# Designing a minibinder against endoribonuclease YbeY

The target is endoribonuclease YbeY from Nitratidesulfovibrio vulgaris.

Target sequence: MSRLLVDDPCRAAWRLPIALRDISGVFAAMQCATGLEGFEVELTIADDALIAMINEEQLGCIGPTNILSFPAYGAPPDYPADGMECGTGQDAHTSLPLLGSLVLSVDTLRREAFLYGQPVQEHCLRLLAHGLGHIAGYDHGAEMEAFEEAAREAALATRTAR

Starting binder sequence: SSSNDYFVIVIERDEKGKISKVEIYLYDKNGKLIGSLVIKEFGISDEDVKELKEYLDELEKDNKGKNSSEEIFEKLKEKALEILEKR

A model of the two together, with the target as the first chain:
Amino acid sequence: MSRLLVDDPCRAAWRLPIALRDISGVFAAMQCATGLEGFEVELTIADDALIAMINEEQLGCIGPTNILSFPAYGAPPDYPADGMECGTGQDAHTSLPLLGSLVLSVDTLRREAFLYGQPVQEHCLRLLAHGLGHIAGYDHGAEMEAFEEAAREAALATRTAR
Amino acid sequence: SSSNDYFVIVIERDEKGKISKVEIYLYDKNGKLIGSLVIKEFGISDEDVKELKEYLDELEKDNKGKNSSEEIFEKLKEKALEILEKR
Repeated sequence: MSRLLVDDPCRAAWRLPIALRDISGVFAAMQCATGLEGFEVELTIADDALIAMINEEQLGCIGPTNILSFPAYGAPPDYPADGMECGTGQDAHTSLPLLGSLVLSVDTLRREAFLYGQPVQEHCLRLLAHGLGHIAGYDHGAEMEAFEEAAREAALATRTAR
Repeated sequence: SSSNDYFVIVIERDEKGKISKVEIYLYDKNGKLIGSLVIKEFGISDEDVKELKEYLDELEKDNKGKNSSEEIFEKLKEKALEILEKR
């Protein structure tokens, strides 16, 4: 079972090009297509002011950006590769593992879609797929490209199915 | 039972940063909505949402395929009502 926690501290979610109901389905589809079932993902909907503050405070970077990604691990959790079999048992404190946290700026999303001449819904799905890849522990190269392609393809299928 | 059902918890806030609405959705693997709860009661706090999240964590940890996602969702709804009644 997977989970998405969405926080909208700036009351910006109504400006998303995809309703939150549908974004939930997008994440479910992306996680299923990439083998990330059973993970929790956190998503914060932000404006440029909030994401710029987080960007500076957490990363020392100046200004807003389109999406920030904060993996819970440096690579996908490798269950049960931690070698904790003897005498440990299944820990009662184990909850649904957090994959990571994403912060999406609706301002930068819409500005980039306009500047690049991209349909805003497709750009949103591209950013979410990219962010998911980063919190899954990919950084660049062929593995990330393959991940993003699978995630985007699954996300787009949720849009064309209805 | 291999459940690919999907929970979503959405927090909406007012101009002062206080929670104004909590939405909880349950979707099947195909994106079909199979459960929903909207809490617009005044005075729901971040601590109340944390309590709900922790309860869901406990349900999922203890579940081991024993309860369906719908049963887990119904238990979560009962917990939400308990939290609201404490007010």

Every structure here is a computed model of target and binder together, and every binding outcome is a prediction drawn from those models rather than a measurement.

## Step 1: Tyr6Met

The binder is changed by Tyr6Met, in its first strand. What follows is a large predicted enhancement of binding. With tyrosine, the binder has no reliable placement on the target. With methionine it settles into place, and the new side chain lies against the target's strand residues Ser2 and Arg3 and helix residues Phe27, Ala28 and Gln31. A flexible, nonpolar chain plausibly fits between strand and helix where a broad, rigid ring cannot. This design becomes the incumbent, the best so far and the basis for further replacements.

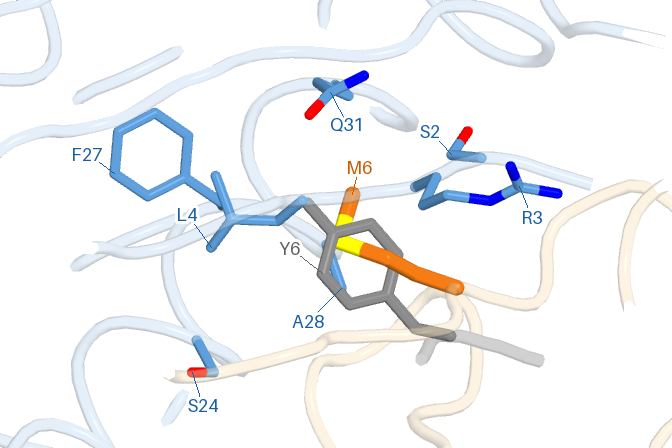
Tyr6Met, with the old side chain in gray, the new one in orange and target residues, including Ser2, Arg3, Phe27, Ala28 and Gln31, in blue. The close-ups each come from a single predicted structure, whose polar contacts are dashed; some don't hold up in repeat predictions, and the text doesn't count them.

## Step 2: Phe7Tyr

Relative to the incumbent, Phe7Tyr is predicted to bind worse. Either residue, in the first strand, touches target Met1 and forms backbone hydrogen bonds with target Ser2 and Leu4. The differences lie elsewhere: binder Met6 trades target Gln31 for Leu4, binder Glu15 loses its salt bridge to target Arg11, and binder Lys29 leaves target Cys32. Accommodating the added hydroxyl may shift the whole binder a little. Phe7 stays.

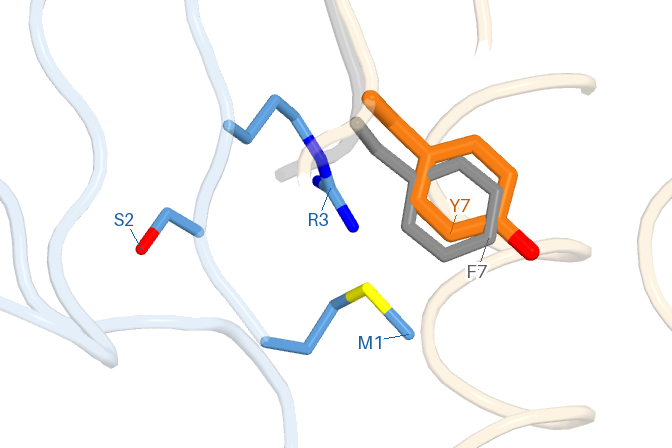
Phe7Tyr beside target Met1, Ser2 and Arg3.

## Step 3: Lys29Leu

In comparison to the incumbent, the binder carrying Lys29Leu shows a loss of predicted affinity. This loop position touches target Cys32 with either side chain, so the more hydrophobic leucine finds no new partner. Meanwhile, binder Met6 again loses target Gln31. The shorter, branched side chain may alter how this end of the binder meets the target helix. Lys29 is kept.

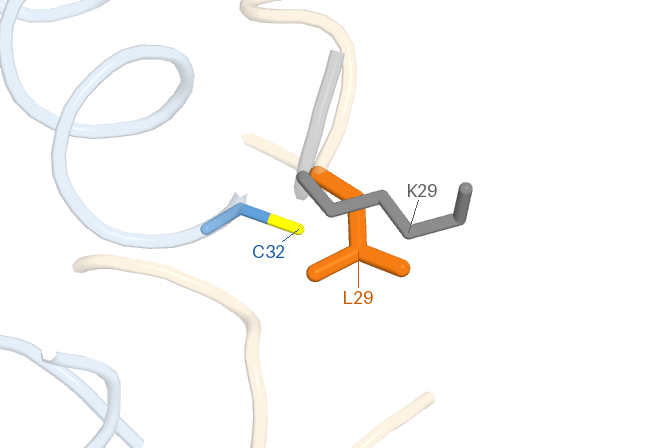
Lys29Leu beside target Cys32.

## Step 4: Arg13Lys

The binder is changed by Arg13Lys, and a large impairment of predicted binding follows. Arginine, in the first strand, forms a salt bridge with target Asp7 and rests against both Asp7 and Pro9. With lysine, the complex can no longer be modelled with confidence. Since both residues are positive, charge alone seems insufficient. Arginine's longer reach and flat guanidinium group, which can donate several hydrogen bonds, probably matter too. Arg13 remains.

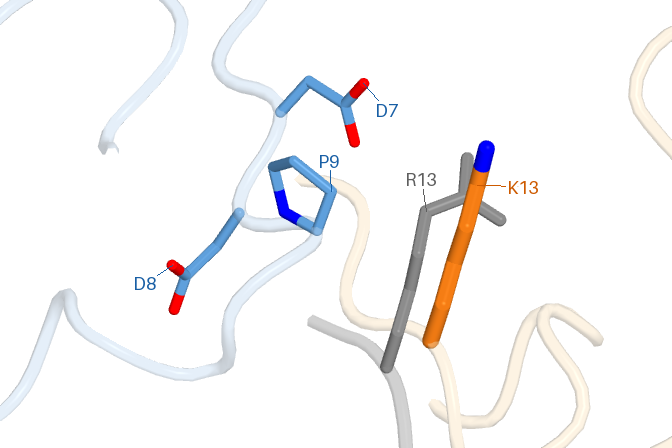
Arg13Lys with target Asp7, Asp8 and Pro9.

## Step 5: Tyr27Met

Relative to the incumbent, Tyr27Met is expected to bind far better. Tyrosine, in the second strand, lies against Arg21, Ser24 and Gly25 of the target helix and forms a hydrogen bond to the backbone of Arg21. Methionine keeps the same neighbors and gives up that bond. A pliable, nonpolar chain may follow the helix surface more closely, and an interface hydrogen bond can be worth little because its partners must first shed water. The new incumbent carries Tyr6Met/Tyr27Met.

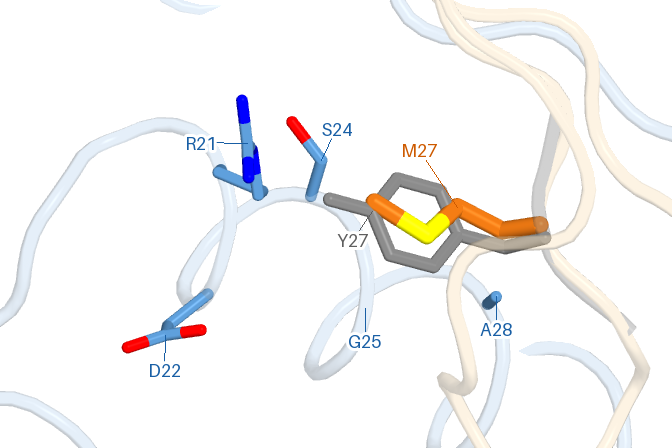
Tyr27Met with target Arg21, Asp22, Ser24, Gly25 and Ala28.

## Step 6: Glu70Lys

Compared with the incumbent, the binder carrying Glu70Lys shows essentially no change in predicted affinity. This position in the second helix has no lasting contact with the target, whichever charge it bears. Binder Ile11 loses its packing against target Asp7 and binder Glu15 its salt bridge to target Arg11, which suggests that both interactions are dispensable. The replacement is not carried forward.

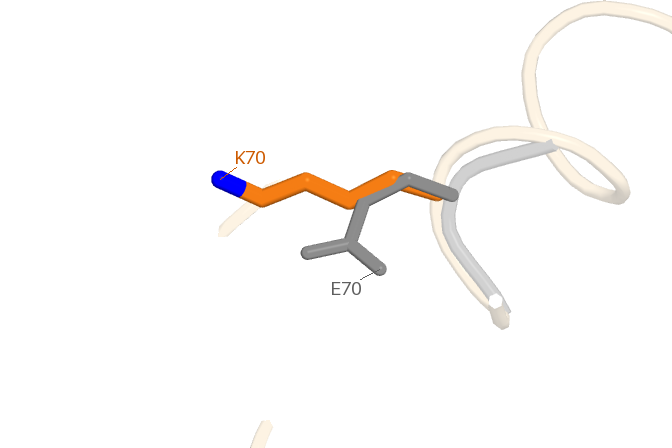
Glu70Lys, with no target residue near enough to draw.

## Step 7: Met27Gln

The binder is changed by Met27Gln. What follows for predicted binding is a large impairment. Glutamine still touches target Arg21 and forms hydrogen bonds to its backbone and to target Ser24, but the packing against Ser24 and Gly25 is gone. Farther away, binder Ser3, Asn4 and Met6 lose their respective contacts with target Met1, Cys32 and Gln31, while binder Ile11 gains target Leu5 and binder Glu60 gains target Leu96.

Glutamine is close to methionine in size, so polarity is the likely problem. Both tyrosine and glutamine offer hydrogen bonds here, and both fare much worse than Met27, which stays.

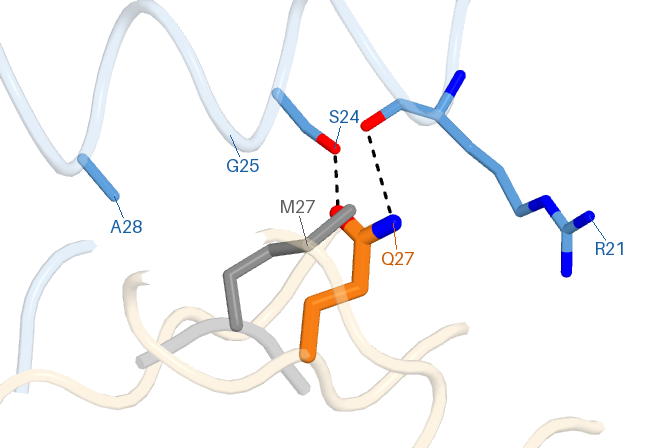
Met27Gln with target Arg21, Ser24, Gly25 and Ala28.

## Step 8: Gly31Asp

Relative to the incumbent, Gly31Asp is predicted to bind far worse. The loop glycine only grazes target Gly25, Ala28, Ala29 and Thr158, whereas aspartate brings a negative charge close to target Asp22. Binder Asn4, Met6 and Tyr25 lose target Cys32, Gln31 and Arg21, respectively. Binder Met6 gains target Ser24 and binder Lys53 forms a salt bridge with target Glu42, apparently without making up the difference. Repulsion, added bulk and the loss of glycine's backbone freedom could all contribute. Gly31 is retained.

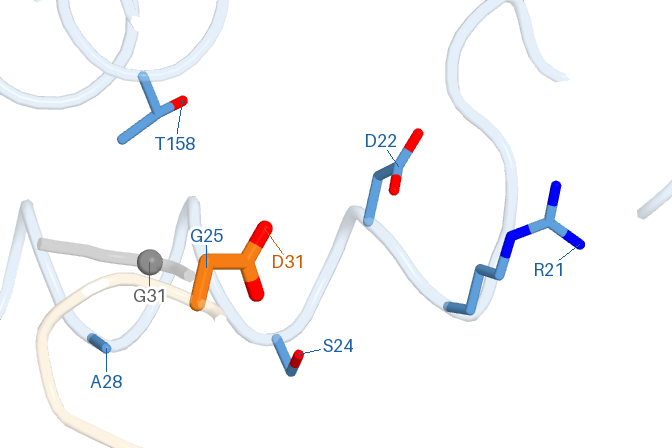
Gly31Asp with target residues including Asp22, Gly25, Ala28 and Thr158.

## Step 9: Ser3Leu

In comparison to the incumbent, the binder carrying Ser3Leu shows about the same computed affinity. Either residue, in the opening loop, forms a backbone hydrogen bond with the backbone of target Met1. Such a bond uses no side-chain atoms, which may explain the tolerance. Binder Leu33 loses touch with target Arg21 at no evident cost. Ser3 stays.

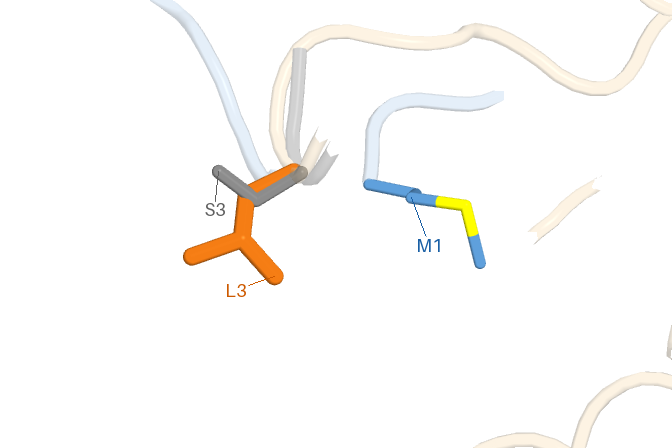
Ser3Leu beside target Met1.

## Step 10: Asn4Asp

The binder is changed by Asn4Asp, with no net effect on predicted binding. The loop asparagine rests against target Cys32, while aspartate instead sits near the similarly charged target Glu37. Binder Lys53 also loses its salt bridge to target Glu40. These changes look unfavorable, so the contacts do not explain the neutral result. The incumbent keeps Asn4.

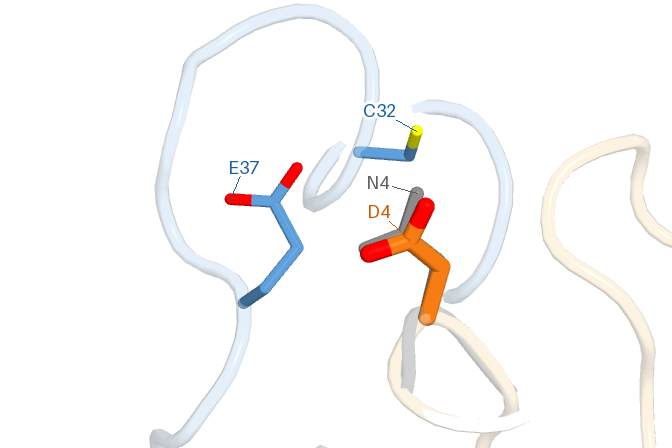
Asn4Asp with target Cys32 and Glu37.

## Step 11: Glu60Ile

Relative to the incumbent, Glu60Ile is expected to bind about the same. Glutamate, in the first helix, touches target Met1 and forms a salt bridge with target Arg3. Isoleucine merely brushes target Met1 and Leu96. Binder Leu56 also loses target Arg3, but binder Met6 gains target Leu4 and binder Ile72 gains target Met1. The new nonpolar contacts may offset the losses. Glu60 remains.

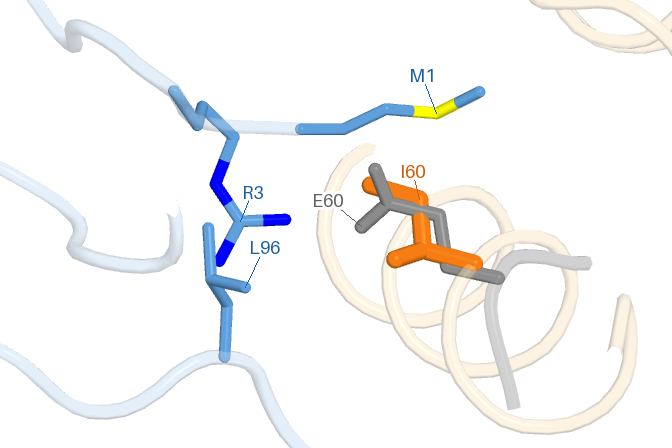
Glu60Ile with target Met1, Arg3 and Leu96.

## Step 12: Asp28Glu

Compared with the incumbent, the binder carrying Asp28Glu shows a loss of modelled affinity. Both loop residues make only glancing contact with target Ala28. Elsewhere, binder Ser69 loses target Met1, and binder Ile11 loses target Asp7, a loss tolerated in step 6. The local contacts give no clear explanation. Aspartate often braces a turn by bonding to nearby backbone, and the longer glutamate may do this less well. Asp28 is kept.

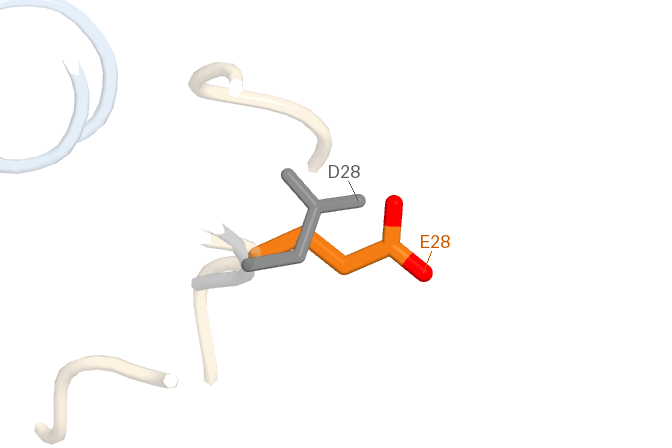
Asp28Glu, with no target residue close enough to be shown.

## Step 13: Met6Asp

The binder is changed by Met6Asp. What follows is a large predicted impairment of binding. Methionine spans target Ser2, Arg3, Phe27, Ala28 and Gln31, but with aspartate the binder has no dependable position on the target. A short, charged side chain probably fills this space poorly and is costly to remove from water. Taken with the starting tyrosine, this suggests that the site needs both nonpolar character and a suitable shape. Met6 stays.

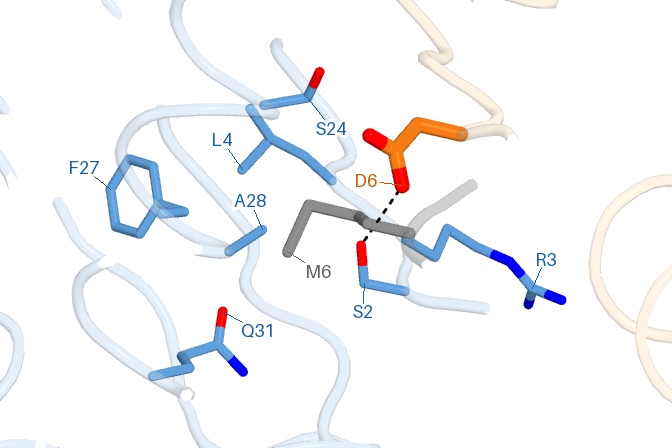
Met6Asp among target residues including Ser2, Arg3, Phe27, Ala28 and Gln31.

## Step 14: Lys32Asn

Relative to the incumbent, Lys32Asn is predicted to bind about equally well. Neither side chain engages the target consistently. Although this loop position is next to the sensitive binder Gly31, it probably faces solvent, where one polar residue can stand in for another. Lys32 is retained.

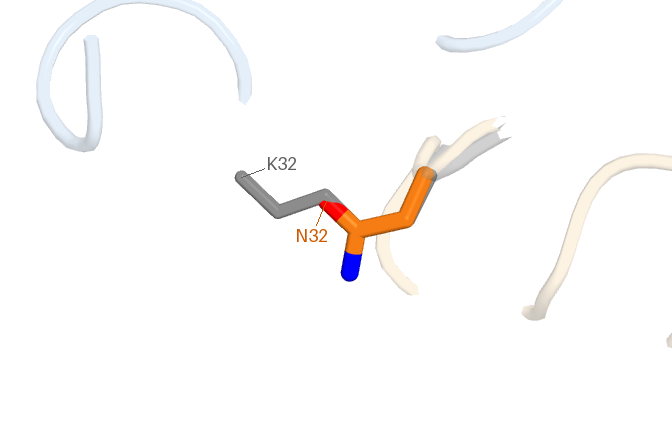
Lys32Asn, with no target residue within drawing range.

## Step 15: Ser2Asp

In comparison to the incumbent, the binder carrying Ser2Asp shows no appreciable change in predicted affinity. Serine and aspartate both just skim target Met1. So near the binder's amino terminus, the added charge can probably stay in water. The replacement is not adopted.

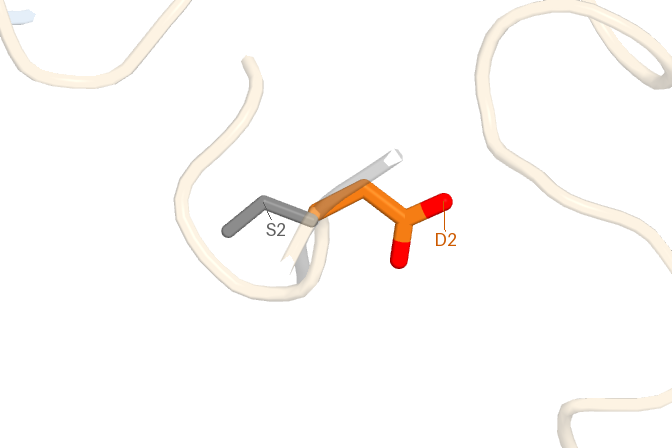
Ser2Asp, with no target residue near enough to appear.

## Step 16: Lys61Arg

The binder is changed by Lys61Arg, and no net effect on computed binding follows. Lysine, in the first helix, has no persistent target partner, whereas arginine reaches His93 in a target loop. That contact may be too peripheral to matter. The choice between these two residues, so consequential at binder position 13, makes little difference here. Lys61 stays.

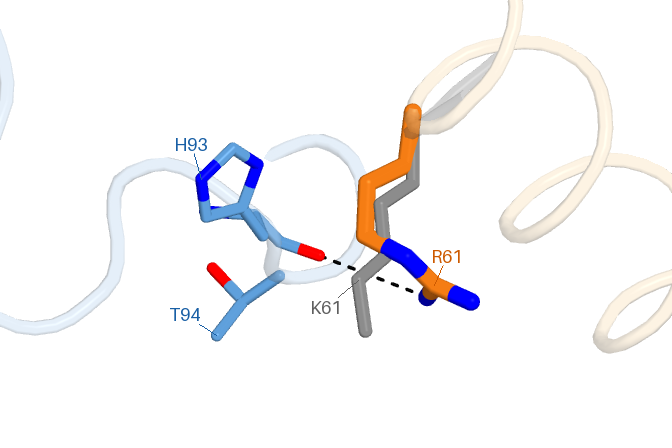
Lys61Arg with target His93 and Thr94.

## Step 17: Ile9Val

Relative to the incumbent, Ile9Val is predicted to bind worse. Either residue, in the first strand, forms backbone hydrogen bonds with target Leu4 and Val6 and leans against target Leu5. The unchanged partners do not account for the result, but valine is one carbon smaller and may cover the target's Leu5 less fully. Ile9 is kept.

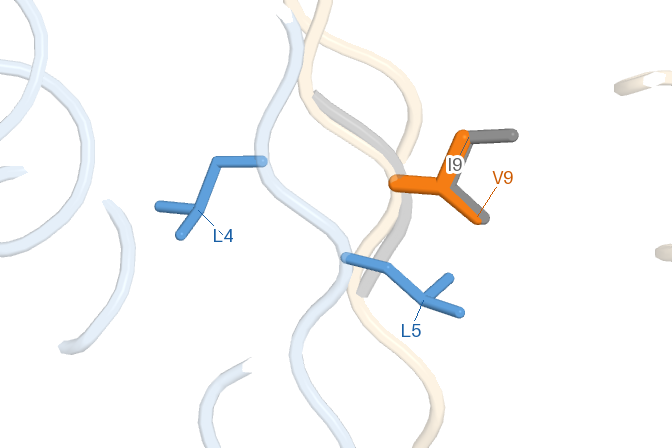
Ile9Val with target Leu4 and Leu5.

## The best design

The best design overall carries Tyr6Met/Tyr27Met. Its interface is modelled with confidence, and it is predicted to bind far better than the starting binder.

Final binder sequence: SSSNDMFVIVIERDEKGKISKVEIYLMDKNGKLIGSLVIKEFGISDEDVKELKEYLDELEKDNKGKNSSEEIFEKLKEKALEILEKR

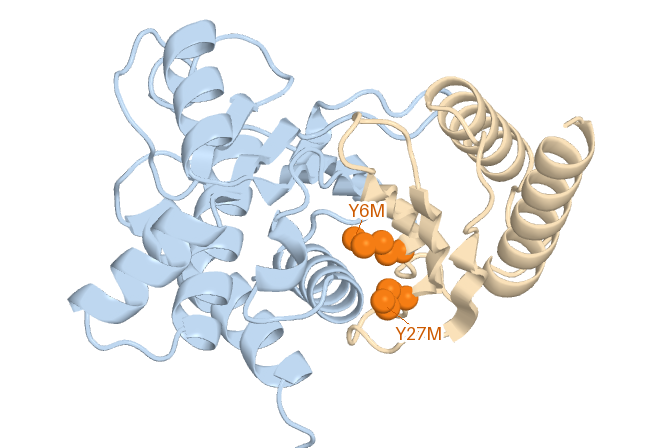
The whole final complex, with the target in pale blue, the binder in pale orange and the side chains from Tyr6Met/Tyr27Met as orange spheres.

## What this target wants from a binder

The predictions favor a binder whose first strand pairs with the target's amino-terminal strand. Binder Ser3, Asp5, Phe7, Ile9 and Ile11 supply backbone hydrogen bonds along the stretch from target Met1 to Asp8. Side chains along this strand matter too: the models prefer phenylalanine to tyrosine at binder position 7, isoleucine to valine at 9 and, strongly, arginine to lysine at 13, opposite target Asp7 and Pro9.

Against the target helix, they favor flexible, nonpolar side chains. Methionine is the best residue tried both at binder position 6, beside target Phe27, Ala28 and Gln31, and at position 27, over target Arg21, Ser24 and Gly25. Several poorer designs lose the contact between binder Met6 and target Gln31, so it may be a sign of good seating. The nearby binder loop does best with Asp28, Lys29 and Gly31 left in place.

The binder's first helix adds salt bridges, from Lys53 to target Glu40 and from Asp57 and Glu60 to target Arg3, although designs lacking the Lys53 or Glu60 bridge fare about the same. The replacements tried at binder positions 2, 3, 4, 32, 60, 61 and 70 make little predicted difference.

Above all, the predictions argue against tyrosine or aspartate at binder position 6, tyrosine or glutamine at 27, and aspartate at 31, near target Asp22. They also discourage treating a conservative replacement as harmless in the paired strand or the loop beside the target helix, where a single carbon more or less can lower predicted affinity.